# Interface mutations in a minibinder against nucleoside 2-deoxyribosyltransferase

Target, nucleoside 2-deoxyribosyltransferase from Pseudomonadota: MSAPRIYLAGPMVFYPDPEAVFAQMKAICLSFGMEGVSPLENQIGLEGLAPDRALLERIVRADMGLMDTLDGGLFCLDGFRRSPEMDAGTAFEVGHMRALRKPIAGWTRDPRHYTAKVADHFKVSSLPLTAASRGATGGTSGTTREPDGMLVHSEGCLQNAMIDLGIATSGGLVFSDPDWEIAFSDAAGHLVRRFRA

Starting binder, 80 residues: SMTLEELVDLIKELAKEFLSGADYEAKMAFLKDLQERADAVLRAIREGSGGTPAEIGEEEYRVRKLIIRLLSFVAEEIAQ

The site comprised two segments of the target. One was a helical, largely uncharged stretch containing Gln24, Ala27, Ile28, Leu30, Ser31 and Phe32. The other ran from strand through loop to helix, placing the acidic Asp177, Asp179, Glu181 and Asp186 around Ile182 and Ser185. The starting binder met both mainly through its third helix.

All structures and changes in binding were computed, and none was checked by experiment. Each mutation was made in the working design, meaning the best sequence up to that point.

## The acidic patch and the Gln24 edge

The first design carried arginine in place of Lys65, a binder residue that lay against target Asp179 and formed a salt bridge with it. The predicted consequence was weaker binding, and the starting sequence was retained. The variant could not be placed reliably on the target. Because the charge was conserved, the broader guanidinium group may have fitted less well.

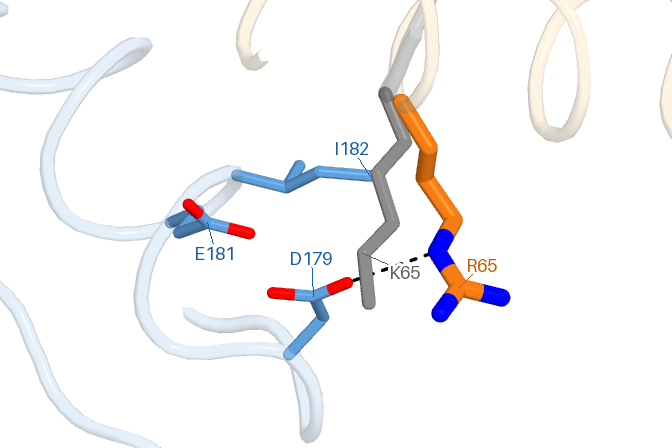
Arginine in place of binder Lys65 near target Asp179, Glu181 and Ile182, with the old side chain gray, the new one orange and target residues blue. These views use one predicted model apiece and draw its polar contacts as dashes; the text goes by what most predictions agree on, which may be fewer bonds.

Lysine in place of Tyr61 removed a binder ring that hydrogen-bonded to target Asp177 and rested on Asp177 and Ile182. The modelled hold on the target tightened, and this became the working design. Lys61 formed a salt bridge with Asp177 while still contacting Ile182. Its ammonium group probably suited the carboxylate better than a neutral hydroxyl, with its methylene groups supplying nonpolar contact.

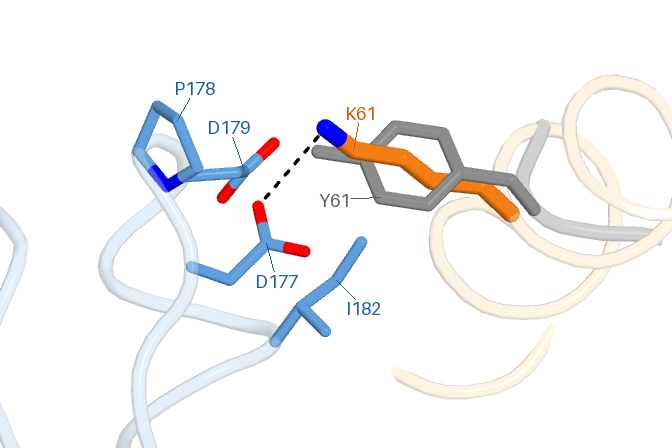
Lysine in place of binder Tyr61, with target Asp177, Pro178, Asp179 and Ile182.

Asparagine in place of Arg64 altered the binder's salt-bridge partner for target Asp186. The calculation suggested far poorer binding, and the mutation was discarded. No dependable bound arrangement emerged. A short, neutral amide presumably lacked both the reach and the charge to pair with Asp186.

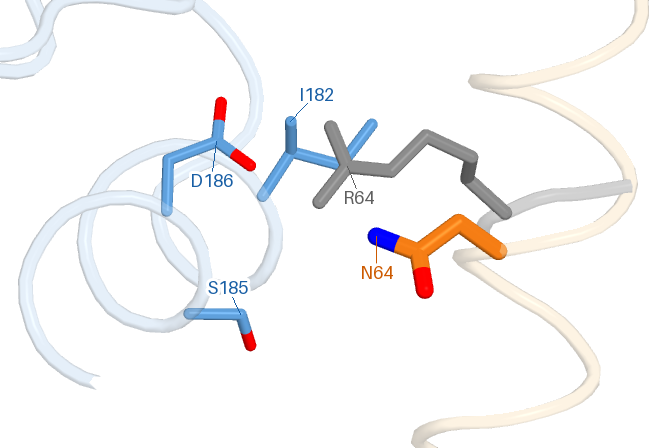
Asparagine in place of binder Arg64, with target Ile182, Ser185 and Asp186.

Lysine in place of Glu76 reversed the charge of a binder residue resting on target Ala27. According to the model, this probably enhanced recognition, and it was carried forward. Lys76 kept the Ala27 contact and hydrogen-bonded to target Gln24, as binder Ser72 now also did. These bonds may explain the gain, perhaps aided by a more positive binder facing an acidic site.

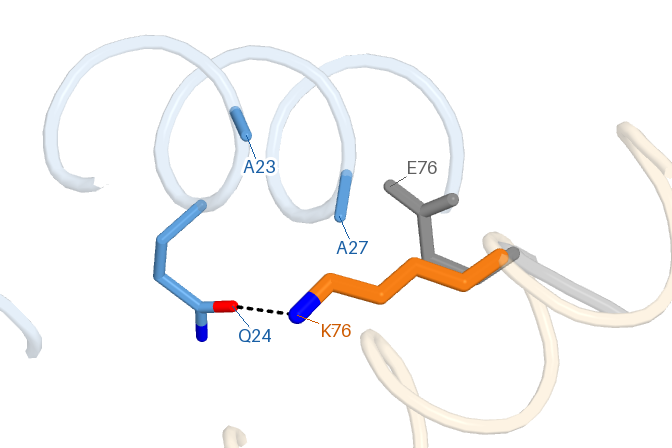
Lysine in place of binder Glu76, with target Ala23, Gln24 and Ala27.

Glutamate in place of Lys61 reversed another binder charge, one paired with target Asp177 beside Ile182. With this mutation present, the hold was expected to loosen greatly, so Lys61 stayed. The binder's placement became uncertain, plausibly because an attraction had given way to repulsion between carboxylates.

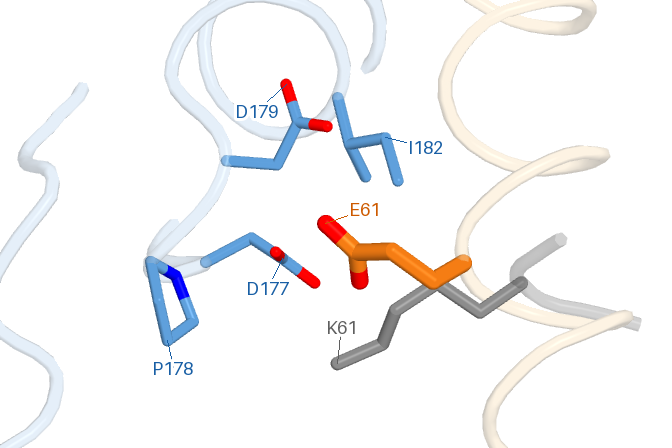
Glutamate in place of binder Lys61, overlaid on the earlier design's pose, with target Asp177, Pro178, Asp179 and Ile182.

## The helix surface around target Ser31

Phenylalanine in place of Leu71 enlarged a binder side chain that only grazed target Ser31. Predicted binding fell sharply, and leucine was kept. Phe71 lay against target Leu30 and Ser31, binder Leu31 exchanged Ser31 for Leu30, and binder Lys65 reached target Ile182. However, binder Ile68 lost contact with target Ile182 and Ser185. The ring may have gained its own contacts at the expense of more valuable central packing.

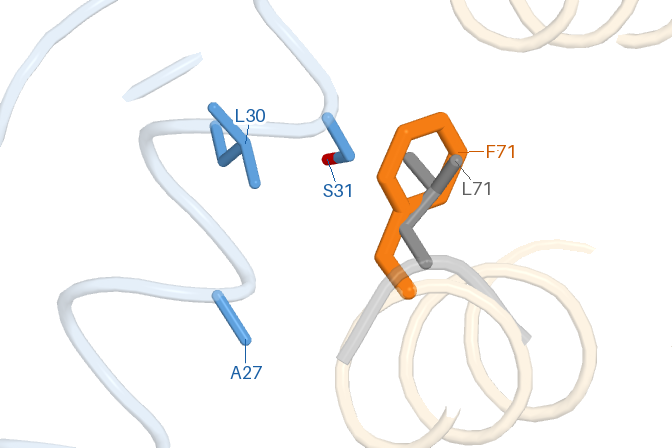
Phenylalanine in place of binder Leu71, with the old binder overlaid on the new pose, near target Ala27, Leu30 and Ser31.

Arginine in place of Gln35 changed a residue in the binder's second helix that hydrogen-bonded to the backbone of target Ser31. The computed consequence was a large improvement in binding, and the mutation joined the working design. Arg35 preserved that bond, added another to Ser31 and lay against target Phe32. Binder Met28 gained contact with target Leu30, while binder Ser72 and Ala75 parted from target Ile28 and Ser31, respectively. Arginine's length and multiple donors probably let it combine hydrogen bonding with aromatic contact.

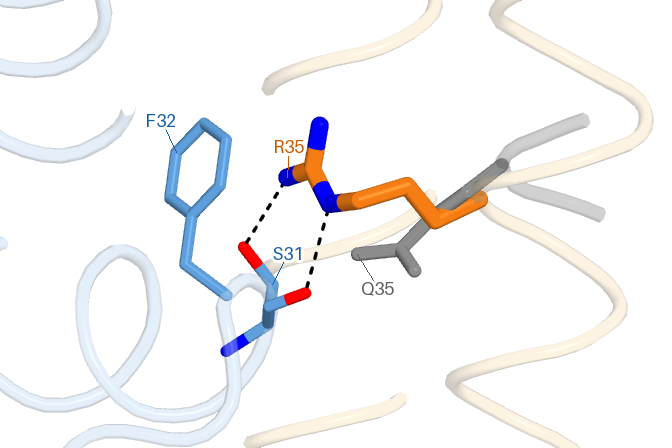
Arginine in place of binder Gln35, with target Ser31 and Phe32.

## Along the binder's third helix

Aspartate in place of Lys61 put a short acid where the binder engaged target Asp177 and Ile182. The modelled hold loosened markedly, and the design was set aside. Asp61 made no persistent contact and the binder shifted. Its Lys65 left target Asp179 and Glu181 for Asp177 and Ile182, while its Arg69 paired with Asp179. As with glutamate, charge repulsion was a likely cause.

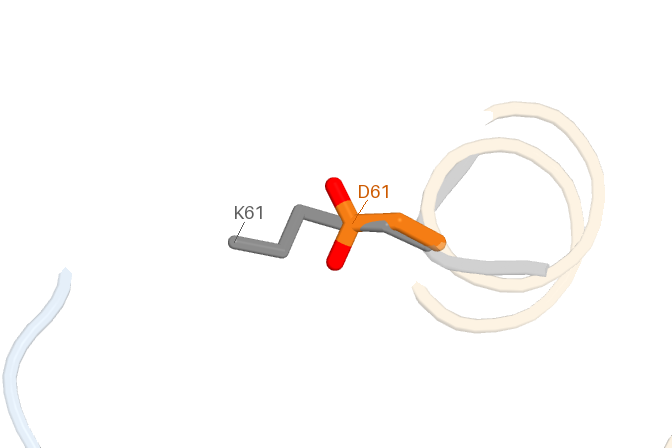
Aspartate in place of binder Lys61, with the old binder overlaid on the new pose.

Isoleucine in place of Ala79 added bulk where the binder lightly brushed target Leu30. The calculation suggested essentially unchanged binding, and alanine remained. Binder Ile79 and Ile78 both now rested on Leu30, so extra nonpolar contact at this edge appeared to contribute little.

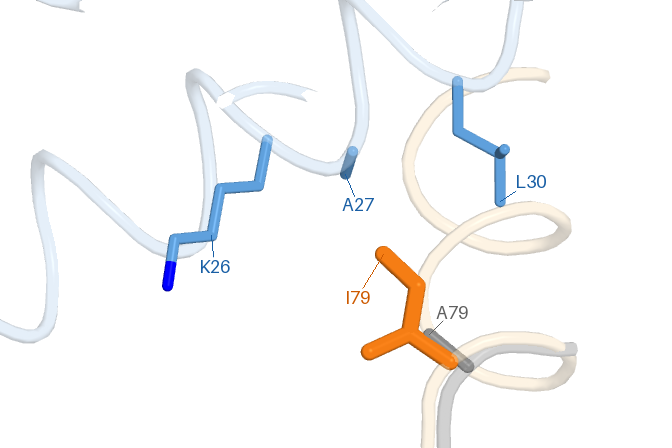
Isoleucine in place of binder Ala79, with target Lys26, Ala27 and Leu30.

Serine in place of Ile68 changed a binder residue seated among target Ile28, Glu181, Ile182 and Ser185. In the model, this probably impaired recognition severely, and it was not adopted. The complex could not be modelled with confidence. A small hydroxyl side chain presumably failed to cover the nonpolar surface where the two target segments met.

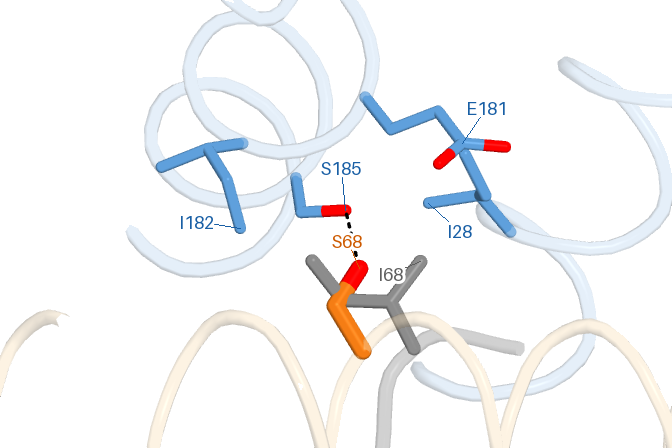
Serine in place of binder Ile68, with target Ile28, Glu181, Ile182 and Ser185.

Threonine in place of Ser72 added a methyl group to a binder residue that hydrogen-bonded to target Gln24 and touched Ala27. With threonine present, the hold was expected to stay about the same, and the working design kept serine. Thr72 preserved the bond and fitted against target Gln24, Ala27 and Ile28, while binder Lys65 reached target Ile182. Retaining a small hydroxyl side chain may have mattered more than the added packing.

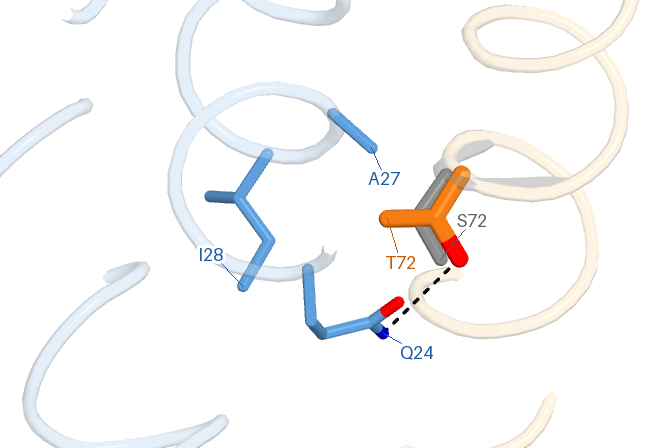
Threonine in place of binder Ser72, with target Gln24, Ala27 and Ile28.

Tryptophan in place of Lys61 brought an indole to the binder position contacting target Asp177 and Ile182. Predicted binding was down steeply, and lysine was retained. Trp61 touched Ile182 but offered Asp177 a hydrogen bond instead of a salt bridge. Binder Lys65 also lost its pairing with target Glu181, and binder Ser72 its contact with target Ala27. Together with tyrosine and the acids, this implied a preference for positive charge.

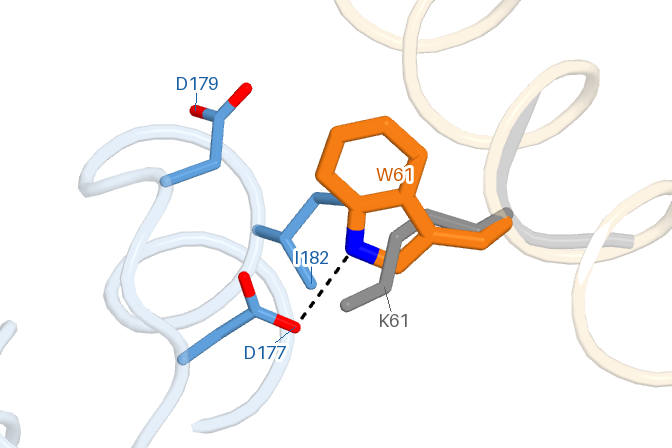
Tryptophan in place of binder Lys61, with target Asp177, Asp179 and Ile182.

## The target helix from Gln24 to Leu30

Asparagine in place of Ile78 introduced an amide where the binder made marginal contact with target Leu30. The computed consequence was much weaker binding, and the mutation was dropped. Asn78 found no stable partner. Binder Ala75 regained target Ser31, but binder Met28, Ile68 and Ser72 lost interactions with target Leu30, Glu181 and Gln24, respectively. Isoleucine's own slight contact did not explain so large an effect; it may have supported the binder's helical packing.

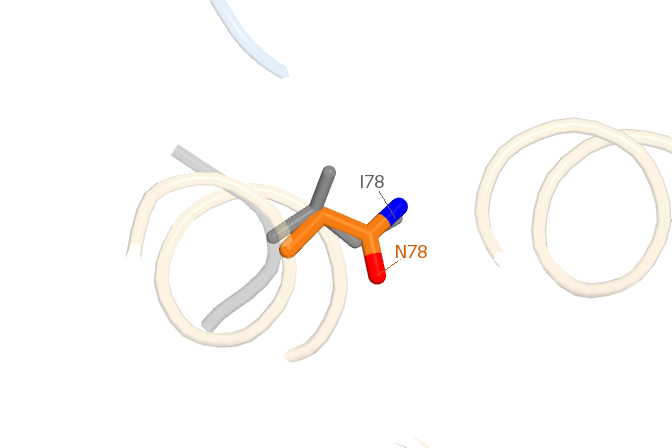
Asparagine in place of binder Ile78, with the old binder overlaid on the new pose.

Asparagine in place of Ser72 lengthened the binder side chain that bonded to target Gln24 and touched Ala27. The modelled hold loosened, and serine stayed. Asn72 instead contacted target Ile28 and hydrogen-bonded to Ser185. The binder shifted: its Lys61 lost target Asp177 and Ile182, its Lys65 moved onto those residues, and its Arg69 paired with target Asp179. The longer amide may have drawn the helix out of its favored alignment.

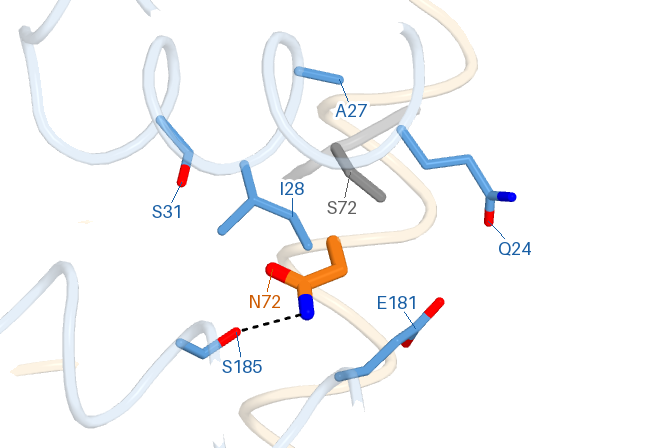
Asparagine in place of binder Ser72, with target residues including Gln24, Ala27, Ile28 and Ser185.

Valine in place of Ile78 shortened the binder side chain that skimmed target Leu30. Predicted binding was roughly flat, and the working design was unchanged. Val78 rested against Leu30. Compared with asparagine, this suggested that nonpolar character mattered more here than exact size.

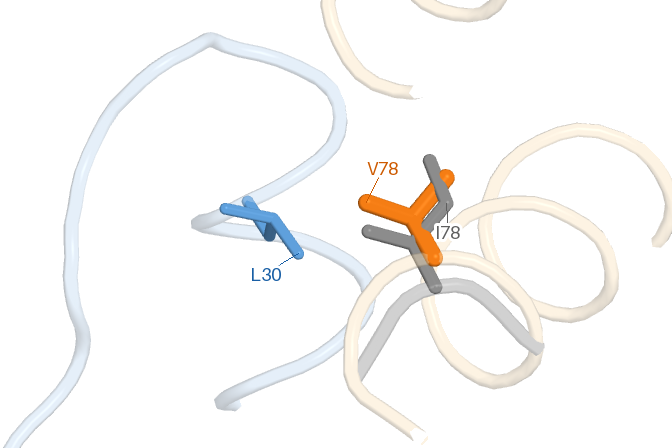
Valine in place of binder Ile78, with target Leu30.

## The whole interface

The best design carried lysine in place of Tyr61, lysine in place of Glu76 and arginine in place of Gln35. It was predicted to bind far better than the starting binder, with a confidently modelled interface.

Final binder: SMTLEELVDLIKELAKEFLSGADYEAKMAFLKDLRERADAVLRAIREGSGGTPAEIGEEEKRVRKLIIRLLSFVAKEIAQ

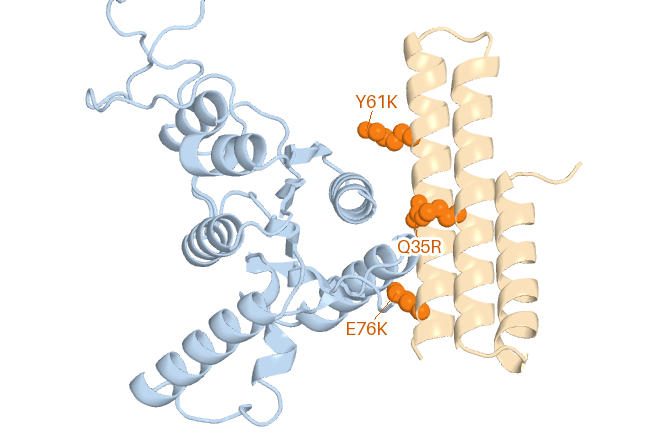
The final complex, with the target pale blue, the binder pale orange and side chains that differ from the start shown as orange spheres.

The predictions favored a binder with a nonpolar anchor, Ile68, against target Ile28 and Ile182, and positive side chains along the acidic patch. Binder Lys61 paired with target Asp177, Arg64 with Asp186, Lys65 with Asp179 and Glu181, and Arg69, which was never varied, with Glu181. On the other target segment, they favored binder Arg35 against Ser31 and Phe32, and binder Lys76 with serine or threonine at position 72 against Gln24. Binder position 78 suited isoleucine or valine, while position 79 accepted alanine or isoleucine.

The predictions disfavored acidic or aromatic residues at binder position 61, asparagine at 64, 72 or 78, serine at 68, phenylalanine at 71, and even the conservative arginine at 65. Matching the target's charge and preserving central packing appeared to matter more than adding nonpolar contact at the edges.